# A Nanobody Against a Helical DUF3077 Surface

A helical surface that mixes leucine and methionine with charged and polar side chains poses a double problem. A binder must cover the hydrophobic groups without burying the polar ones unpaired. Here the surface belonged to a DUF3077 domain-containing protein from Pseudomonas, and the binder was a nanobody.

Target sequence: MSLPKPCQQLSRDLREAAALLKWASIDLLRIAETLLTQGDETGANEIMTMALNYHDMEVKLLSYSDEVGDGKISRAEKQ

Starting nanobody: QVQLVESGGGLVQAGGSLRLSCTASGYIFSRALMAWYRQAPGKERELVAAIMSLGNAIYADSVKGRFTISRDNTKNTVSLQMDSLKPEDTAVYYCNAFFIDRGTRDGVSFWGQGTQVTVSS

A model of the two together, with the target as the first chain:
Amino acid sequence: MSLPKPCQQLSRDLREAAALLKWASIDLLRIAETLLTQGDETGANEIMTMALNYHDMEVKLLSYSDEVGDGKISRAEKQ
Amino acid sequence: QVQLVESGGGLVQAGGSLRLSCTASGYIFSRALMAWYRQAPGKERELVAAIMSLGNAIYADSVKGRFTISRDNTKNTVSLQMDSLKPEDTAVYYCNAFFIDRGTRDGVSFWGQGTQVTVSS
Repeated sequence: MSLPKPCQQLSRDLREAAALLKWASIDLLRIAETLLTQGDETGANEIMTMALNYHDMEVKLLSYSDEVGDGKISRAEKQ
Repeated sequence: QVQLVESGGGLVQAGGSLRLSCTASGYIFSRALMAWYRQAPGKERELVAAIMSLGNAIYADSVKGRFTISRDNTKNTVSLQMDSLKPEDTAVYYCNAFFIDRGTRDGVSFWGQGTQVTVSS
């Protein structure tokens, strides 16, 4: 059974935001690799920490999107 | 305590394949950036590949297309499939777990003992 359109859009928006965090976390990891190659271990650790924080948010947003799909989170329809 | 146990190293001819495996303590694994580094004699340790809990991964340019990092969260295992091996891949390979200490918000690394990979011509 399909979700109401506002819930379908909410689920899609959450997944799109998660995808942006995914791409950002990957880019941050590549920056950290470059810093490691340059011998900047402190900078690399800072960037890896940022990447993990972005990844934690990606995981959370995907969980919320799943909850929309399960009906545990919903968006009210306009009257 | 975090413990990382590597396996799967050995001697292989050029063009061959090996699969490295690393098993980690349960609690750290689900939150960690898991990685493989390598160090050849006379060279600095370098990142080979890294992977996050959902499978987001990066690779060093020198191994892209030949190596695949993967993780099995049910077994707390990260693996490195190494195909089309070259003599320049000869190194000690180290498993690494990097995570954020929630209390201090600092990044913390743990290292395995290393496993030797030797690729003969």

All structures were computed, and every effect came from comparing predicted interfaces rather than from measurement. Each candidate was made from the template, the best design up to that point. Numbering is sequential along each chain, not by an antibody scheme, and mutations always refer to the binder.

## The CDR2 strand and its neighbours

The first candidate combined S to R at position 53, I to A at 58, Y to M at 59 and R to E at 102. Its predicted affinity came out far behind the template's. Binder S53 had hydrogen-bonded to target H55, and binder I58 had rested against target L29 and R30. The candidate had no reliable pose, so no single mutation could be blamed.

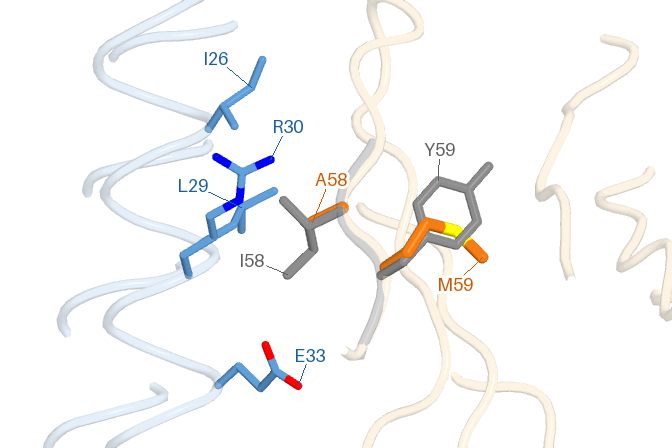
I to A at 58 and Y to M at 59, overlaid near target L29, R30 and E33, with old side chains gray, new ones orange and target residues blue. Here and below, any dashes link polar atoms that lie close in one sampled model; the discussion ignores those that don't recur across predictions.

Next came A to L at position 32, I to S at 58, F to L at 99 and I to L at 100. The model said these greatly weakened the interface. No dependable pose emerged. Serine offered little to cover target L29, although disturbing binder I100, which lay against target T49 and L52, may also have mattered.

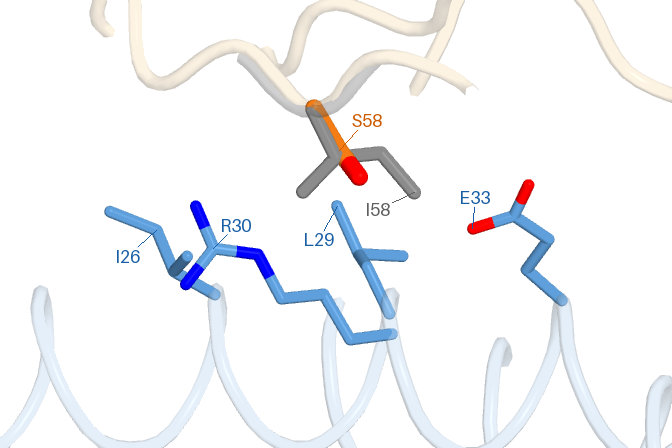
I to S at 58, overlaid near target L29, R30 and E33.

With I to M at position 58 alone, the binder was expected to outbind the template. Methionine kept the contacts with target L29 and R30 and reached E33, while binder framework residue L47 gained target L36. A longer, flexible side chain apparently fitted this stretch of helix better. This candidate became the template.

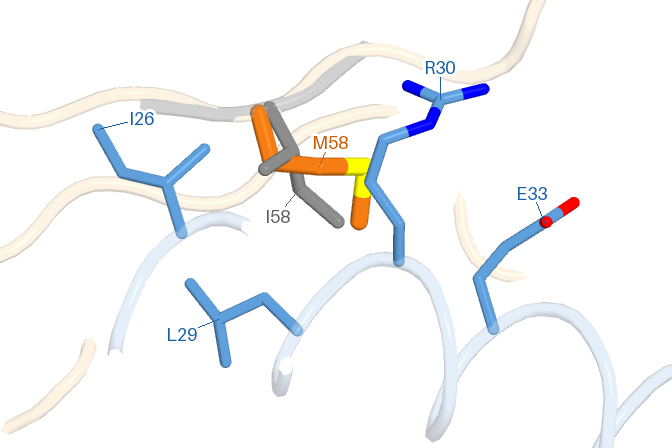
I to M at 58, beside target L29, R30 and E33.

## The CDR2 turn and the base of CDR3

A candidate with M to L at position 52, L to T at 54, N to S at 56 and F to L at 98 fell far behind in predicted affinity. It could not be placed with confidence. All four original residues had touched the target, including binder N56, which hydrogen-bonded to target H55 and E58.

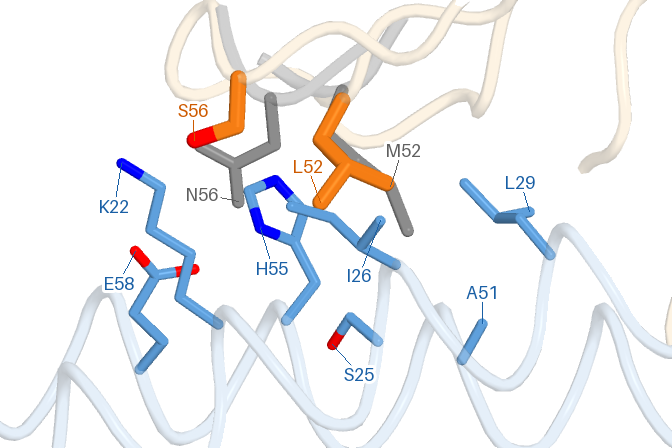
M to L at 52 and N to S at 56, near target I26, L29 and H55.

L to F at position 54, N to E at 56, M to R at 58 and I to W at 100 sharply weakened the modelled interface. The pose was uncertain. A charge beside target L29 and R30, or a bulky ring where binder I100 had met target T49, L52 and N53, could have been hard to accommodate.

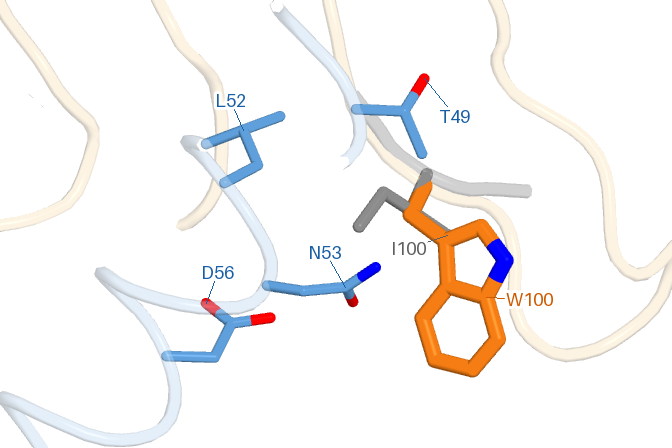
I to W at 100, overlaid near target T49, L52 and N53.

With S to R at position 53 and L to F at 54, the binder was predicted to underperform the template badly. No convincing pose remained. Both original residues had contacted target H55, so two larger side chains may have crowded it.

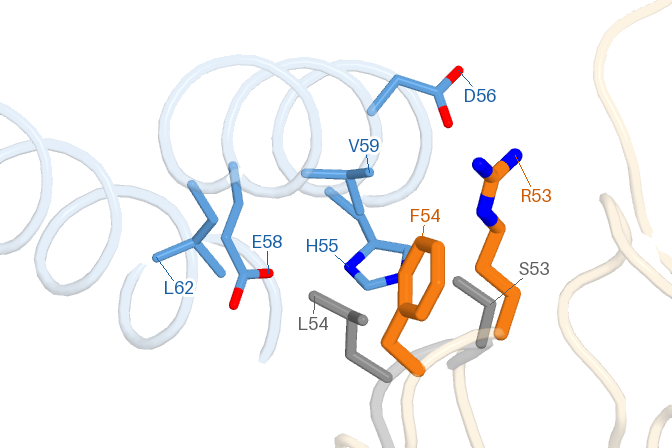
S to R at 53 and L to F at 54, near target H55, E58 and V59.

For F to M at position 98 alone, computed affinity came out far behind. Methionine still touched target M48, T49 and L52 but no longer N45, and binder L47 lost target L36. In this template, the broad ring seemed to support packing beyond its own position.

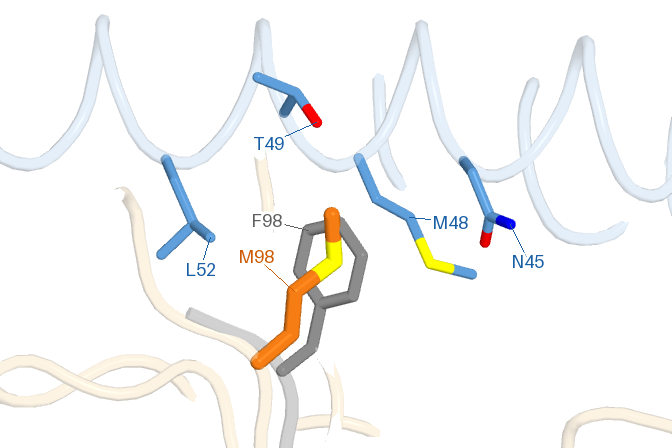
F to M at 98, beside target N45, M48, T49 and L52.

L to I at position 54, N to E at 56, M to F at 58 and F to V at 98 weakened the predicted interface severely. The model found no trustworthy pose. Valine probably could not span the stretch from target N45 to L52 as phenylalanine had, but its effect was not isolated.

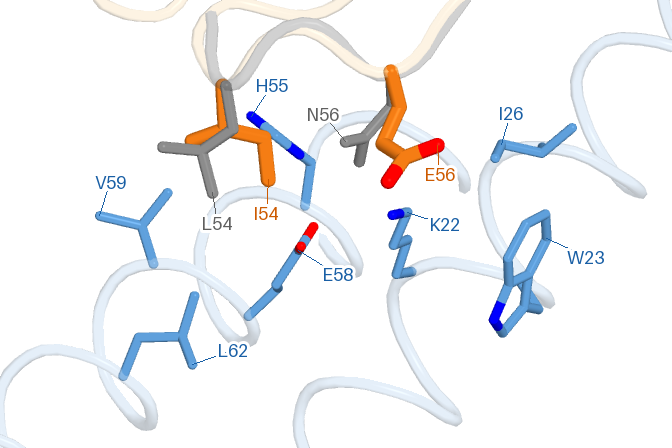
L to I at 54 and N to E at 56, overlaid near target K22, H55 and E58.

Carrying M to L at position 52, N to E at 56, F to M at 98 and F to A at 99, the binder was expected to outbind the template. The contacts did not explain why. Binder L52 and M98 touched fewer residues than their predecessors, and position 99 still only grazed target L52. Binder E56 stayed against target K22 and I26 but lost the hydrogen bonds and sat near the like charge of target E58.

All four mutations entered the template, including the methionine that had fared poorly alone. A substitution's effect can evidently depend on its neighbours.

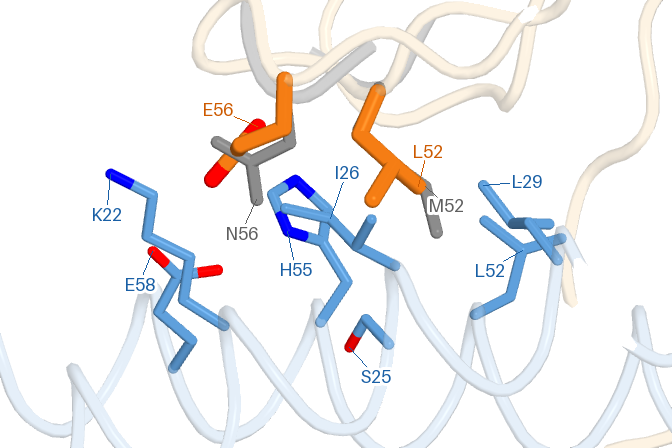
M to L at 52 and N to E at 56, near target K22, L29, H55 and E58.

## CDR1 and the surface around target H55

R to T at position 31 with L to D at 54 left predicted affinity far behind the template's. Threonine gave up the arginine's salt bridge to target D56 and its contact with V59. Aspartate paired with target K22 but lay near the negative E58, and binder S53 lost its backbone hydrogen bond to target H55. The new ion pair apparently could not repay these costs.

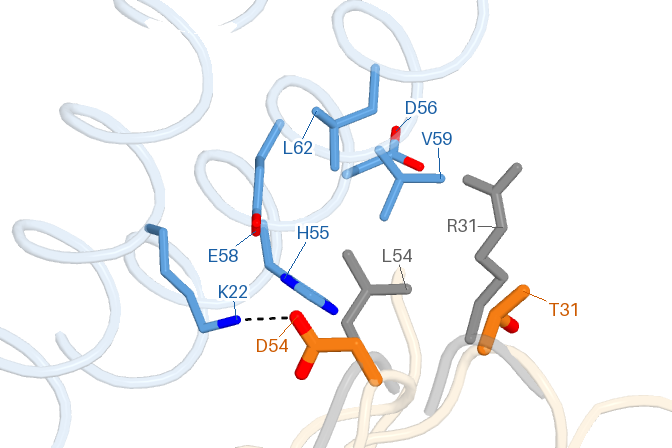
R to T at 31 and L to D at 54, near target K22, D56 and E58.

According to the model, L to K at position 33, S to H at 53, L to G at 54 and D to S at 106 greatly weakened the interface. No pose was well supported. Binder L33 had sat against target L29 and L52, probably a poor environment for lysine's charge.

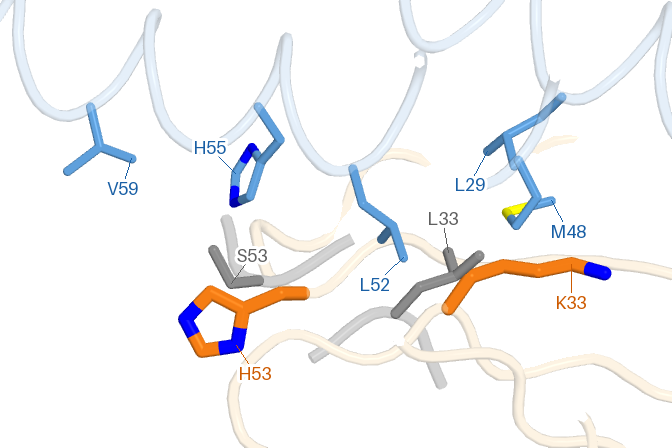
L to K at 33 and S to H at 53, near target L29, L52 and H55.

With L to F at position 54 alone, the binder was expected to underperform the template. The ring kept target H55 and V59 and added E58 and L62, while binder I100 gained target N53. More contact did not mean a better prediction, and the reason was not evident.

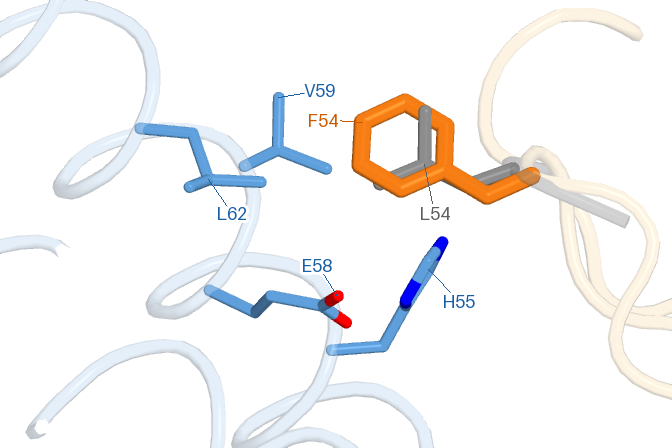
L to F at 54, beside target H55, E58, V59 and L62.

Predicted affinity fell far behind with A to K at position 32, E to R at 56, D to V at 106 and G to N at 107. The binder had no settled placement. Arginine might have relieved repulsion from target E58, but it would also have approached the positive K22. The other three positions had only brushed the target.

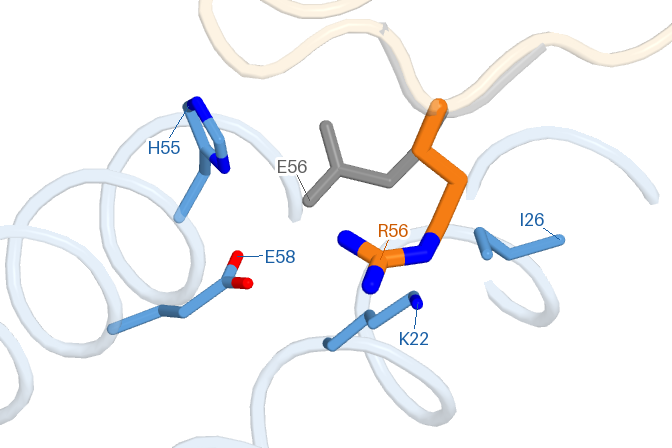
E to R at 56, overlaid near target K22, I26 and E58.

L to G at position 33, A to S at 99, D to Y at 106 and G to S at 107 strongly weakened the computed interface. Again there was no reliable pose. Only binder L33 had made substantial contact, so losing its cover over target L29 and L52 was a plausible cause.

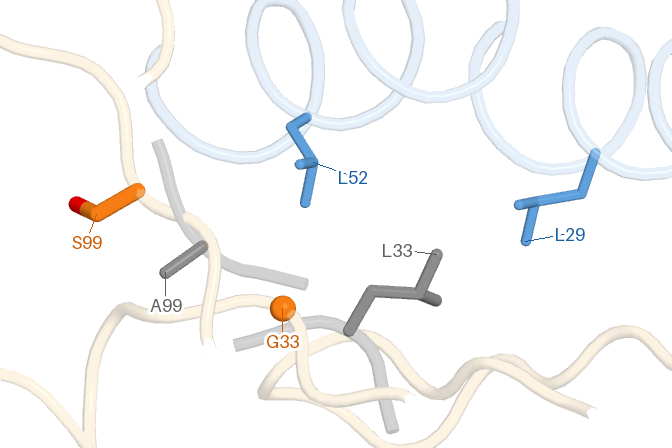
L to G at 33 and A to S at 99, near target L29 and L52.

With S to P at position 53 and L to P at 54, the binder was predicted to outbind the template. The serine's hydrogen bonds disappeared, but both prolines lay against target H55, and binder P53 also met target L52. The pose shifted. In the framework, Y37 gained a hydrogen bond to target N45 and L47 a backbone hydrogen bond to target E41.

Some packing was lost, including binder L33 against target L29. Proline restricts the backbone, so the pair may have held CDR2 in a shape suited to the new position. Both were carried forward.

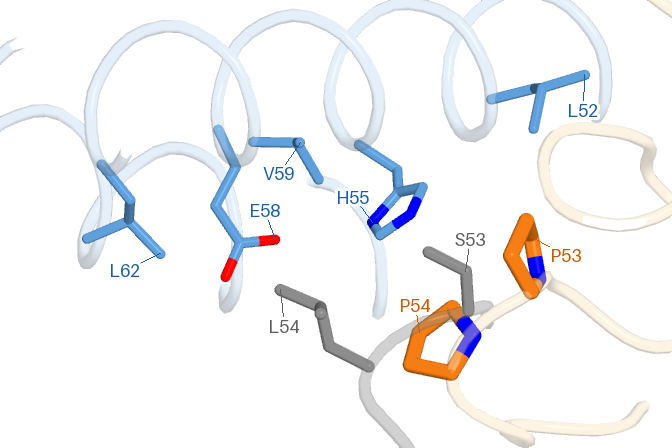
S to P at 53 and L to P at 54, near target L52 and H55.

## The hydrophobic centre and its charged rim

The candidate with L to I at position 33, M to V at 58, M to L at 98 and R to G at 105 came out far behind in predicted affinity. In the shifted template, binder M58 had spanned target L29, A32, E33, L36 and M48, whereas valine reached only L29 and E33. Glycine also surrendered binder R105's hydrogen bonds to target N53 and salt bridge to D56. Either loss could have been costly.

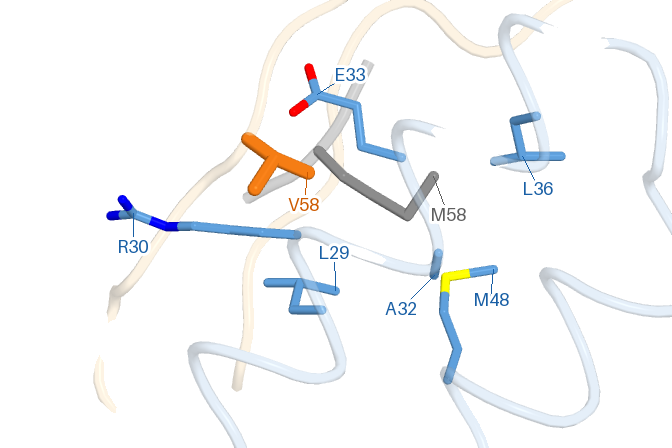
M to V at 58, near target L29, E33, L36 and M48.

L to M at position 52, E to S at 56, M to V at 58 and M to L at 98 greatly weakened the modelled interface. The binder adopted a different pose. Binder E56 had formed a salt bridge with target R30, whereas serine hydrogen-bonded to target E41 and N45. Valine moved to target N45 and M48. These mutations may have removed anchors for the earlier orientation.

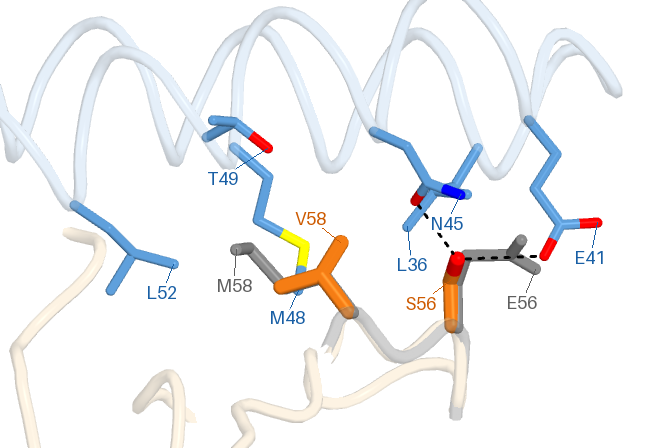
E to S at 56 and M to V at 58, near target E41, N45 and M48, with the old binder overlaid.

With E to D at position 56 and R to E at 105, the binder was expected to fall far short of the template. No credible pose was found. Aspartate shortened the reach toward target R30, and glutamate put a negative charge where arginine had paired with target D56.

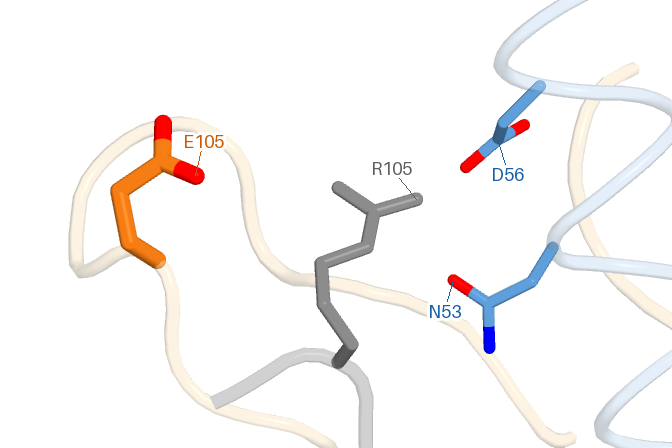
R to E at 105, overlaid near target N53 and D56.

For R to Y at position 31, L to D at 33, E to L at 56 and G to Y at 107, computed affinity came out far behind. The placement was unresolved. The mutations removed the charges that had paired with target D56 and R30 and put an acid where leucine had met target M48 and L52, all plausible penalties.

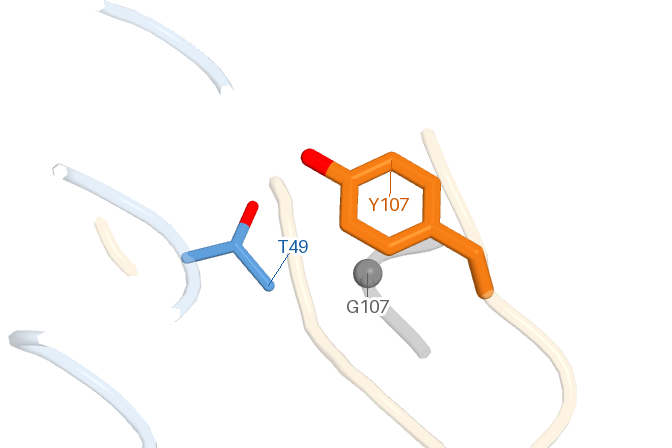
G to Y at 107, overlaid near target T49.

## The whole interface

The best design was the double-proline candidate, which carried L52, P53, P54, E56, M58, M98 and A99. Its interface was confidently modelled, and it was predicted to bind far better than the starting nanobody.

Final nanobody: QVQLVESGGGLVQAGGSLRLSCTASGYIFSRALMAWYRQAPGKERELVAAILPPGEAMYADSVKGRFTISRDNTKNTVSLQMDSLKPEDTAVYYCNAMAIDRGTRDGVSFWGQGTQVTVSS

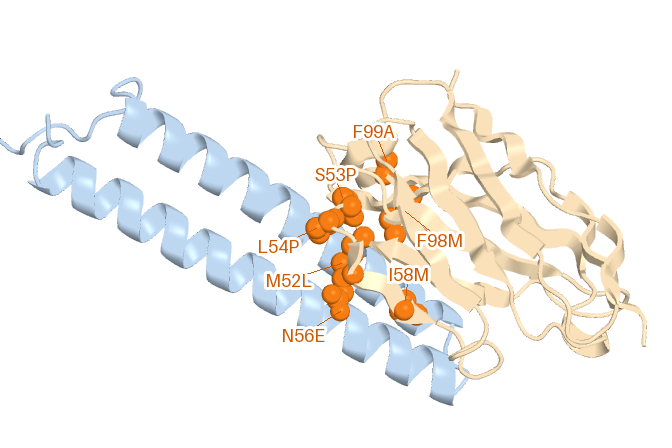
The final complex, with the target pale blue, the binder pale orange and side chains that differ from the start as orange spheres.

The predictions favored hydrophobic cover over target L29, L36, M48 and L52, supplied by binder L33, L47, L52, M58 and I100. Position 58 gave the clearest single lesson, with a long, flexible methionine preferred to isoleucine. The proline pair at 53 and 54 suited target H55, while methionine at 98 was favored only alongside other mutations.

Around that centre, the favored design matched charges: binder R31 and R105 with target D56, binder E56 with target R30, and binder K64 with target E33. Framework hydrogen bonds to target E41 and N45 completed the rim.

The predictions argued against phenylalanine at 54. Less firmly, since these changes came in groups, they disfavored charge or glycine at 33, short side chains at 58, and removing or reversing the charges that paired with the target's rim.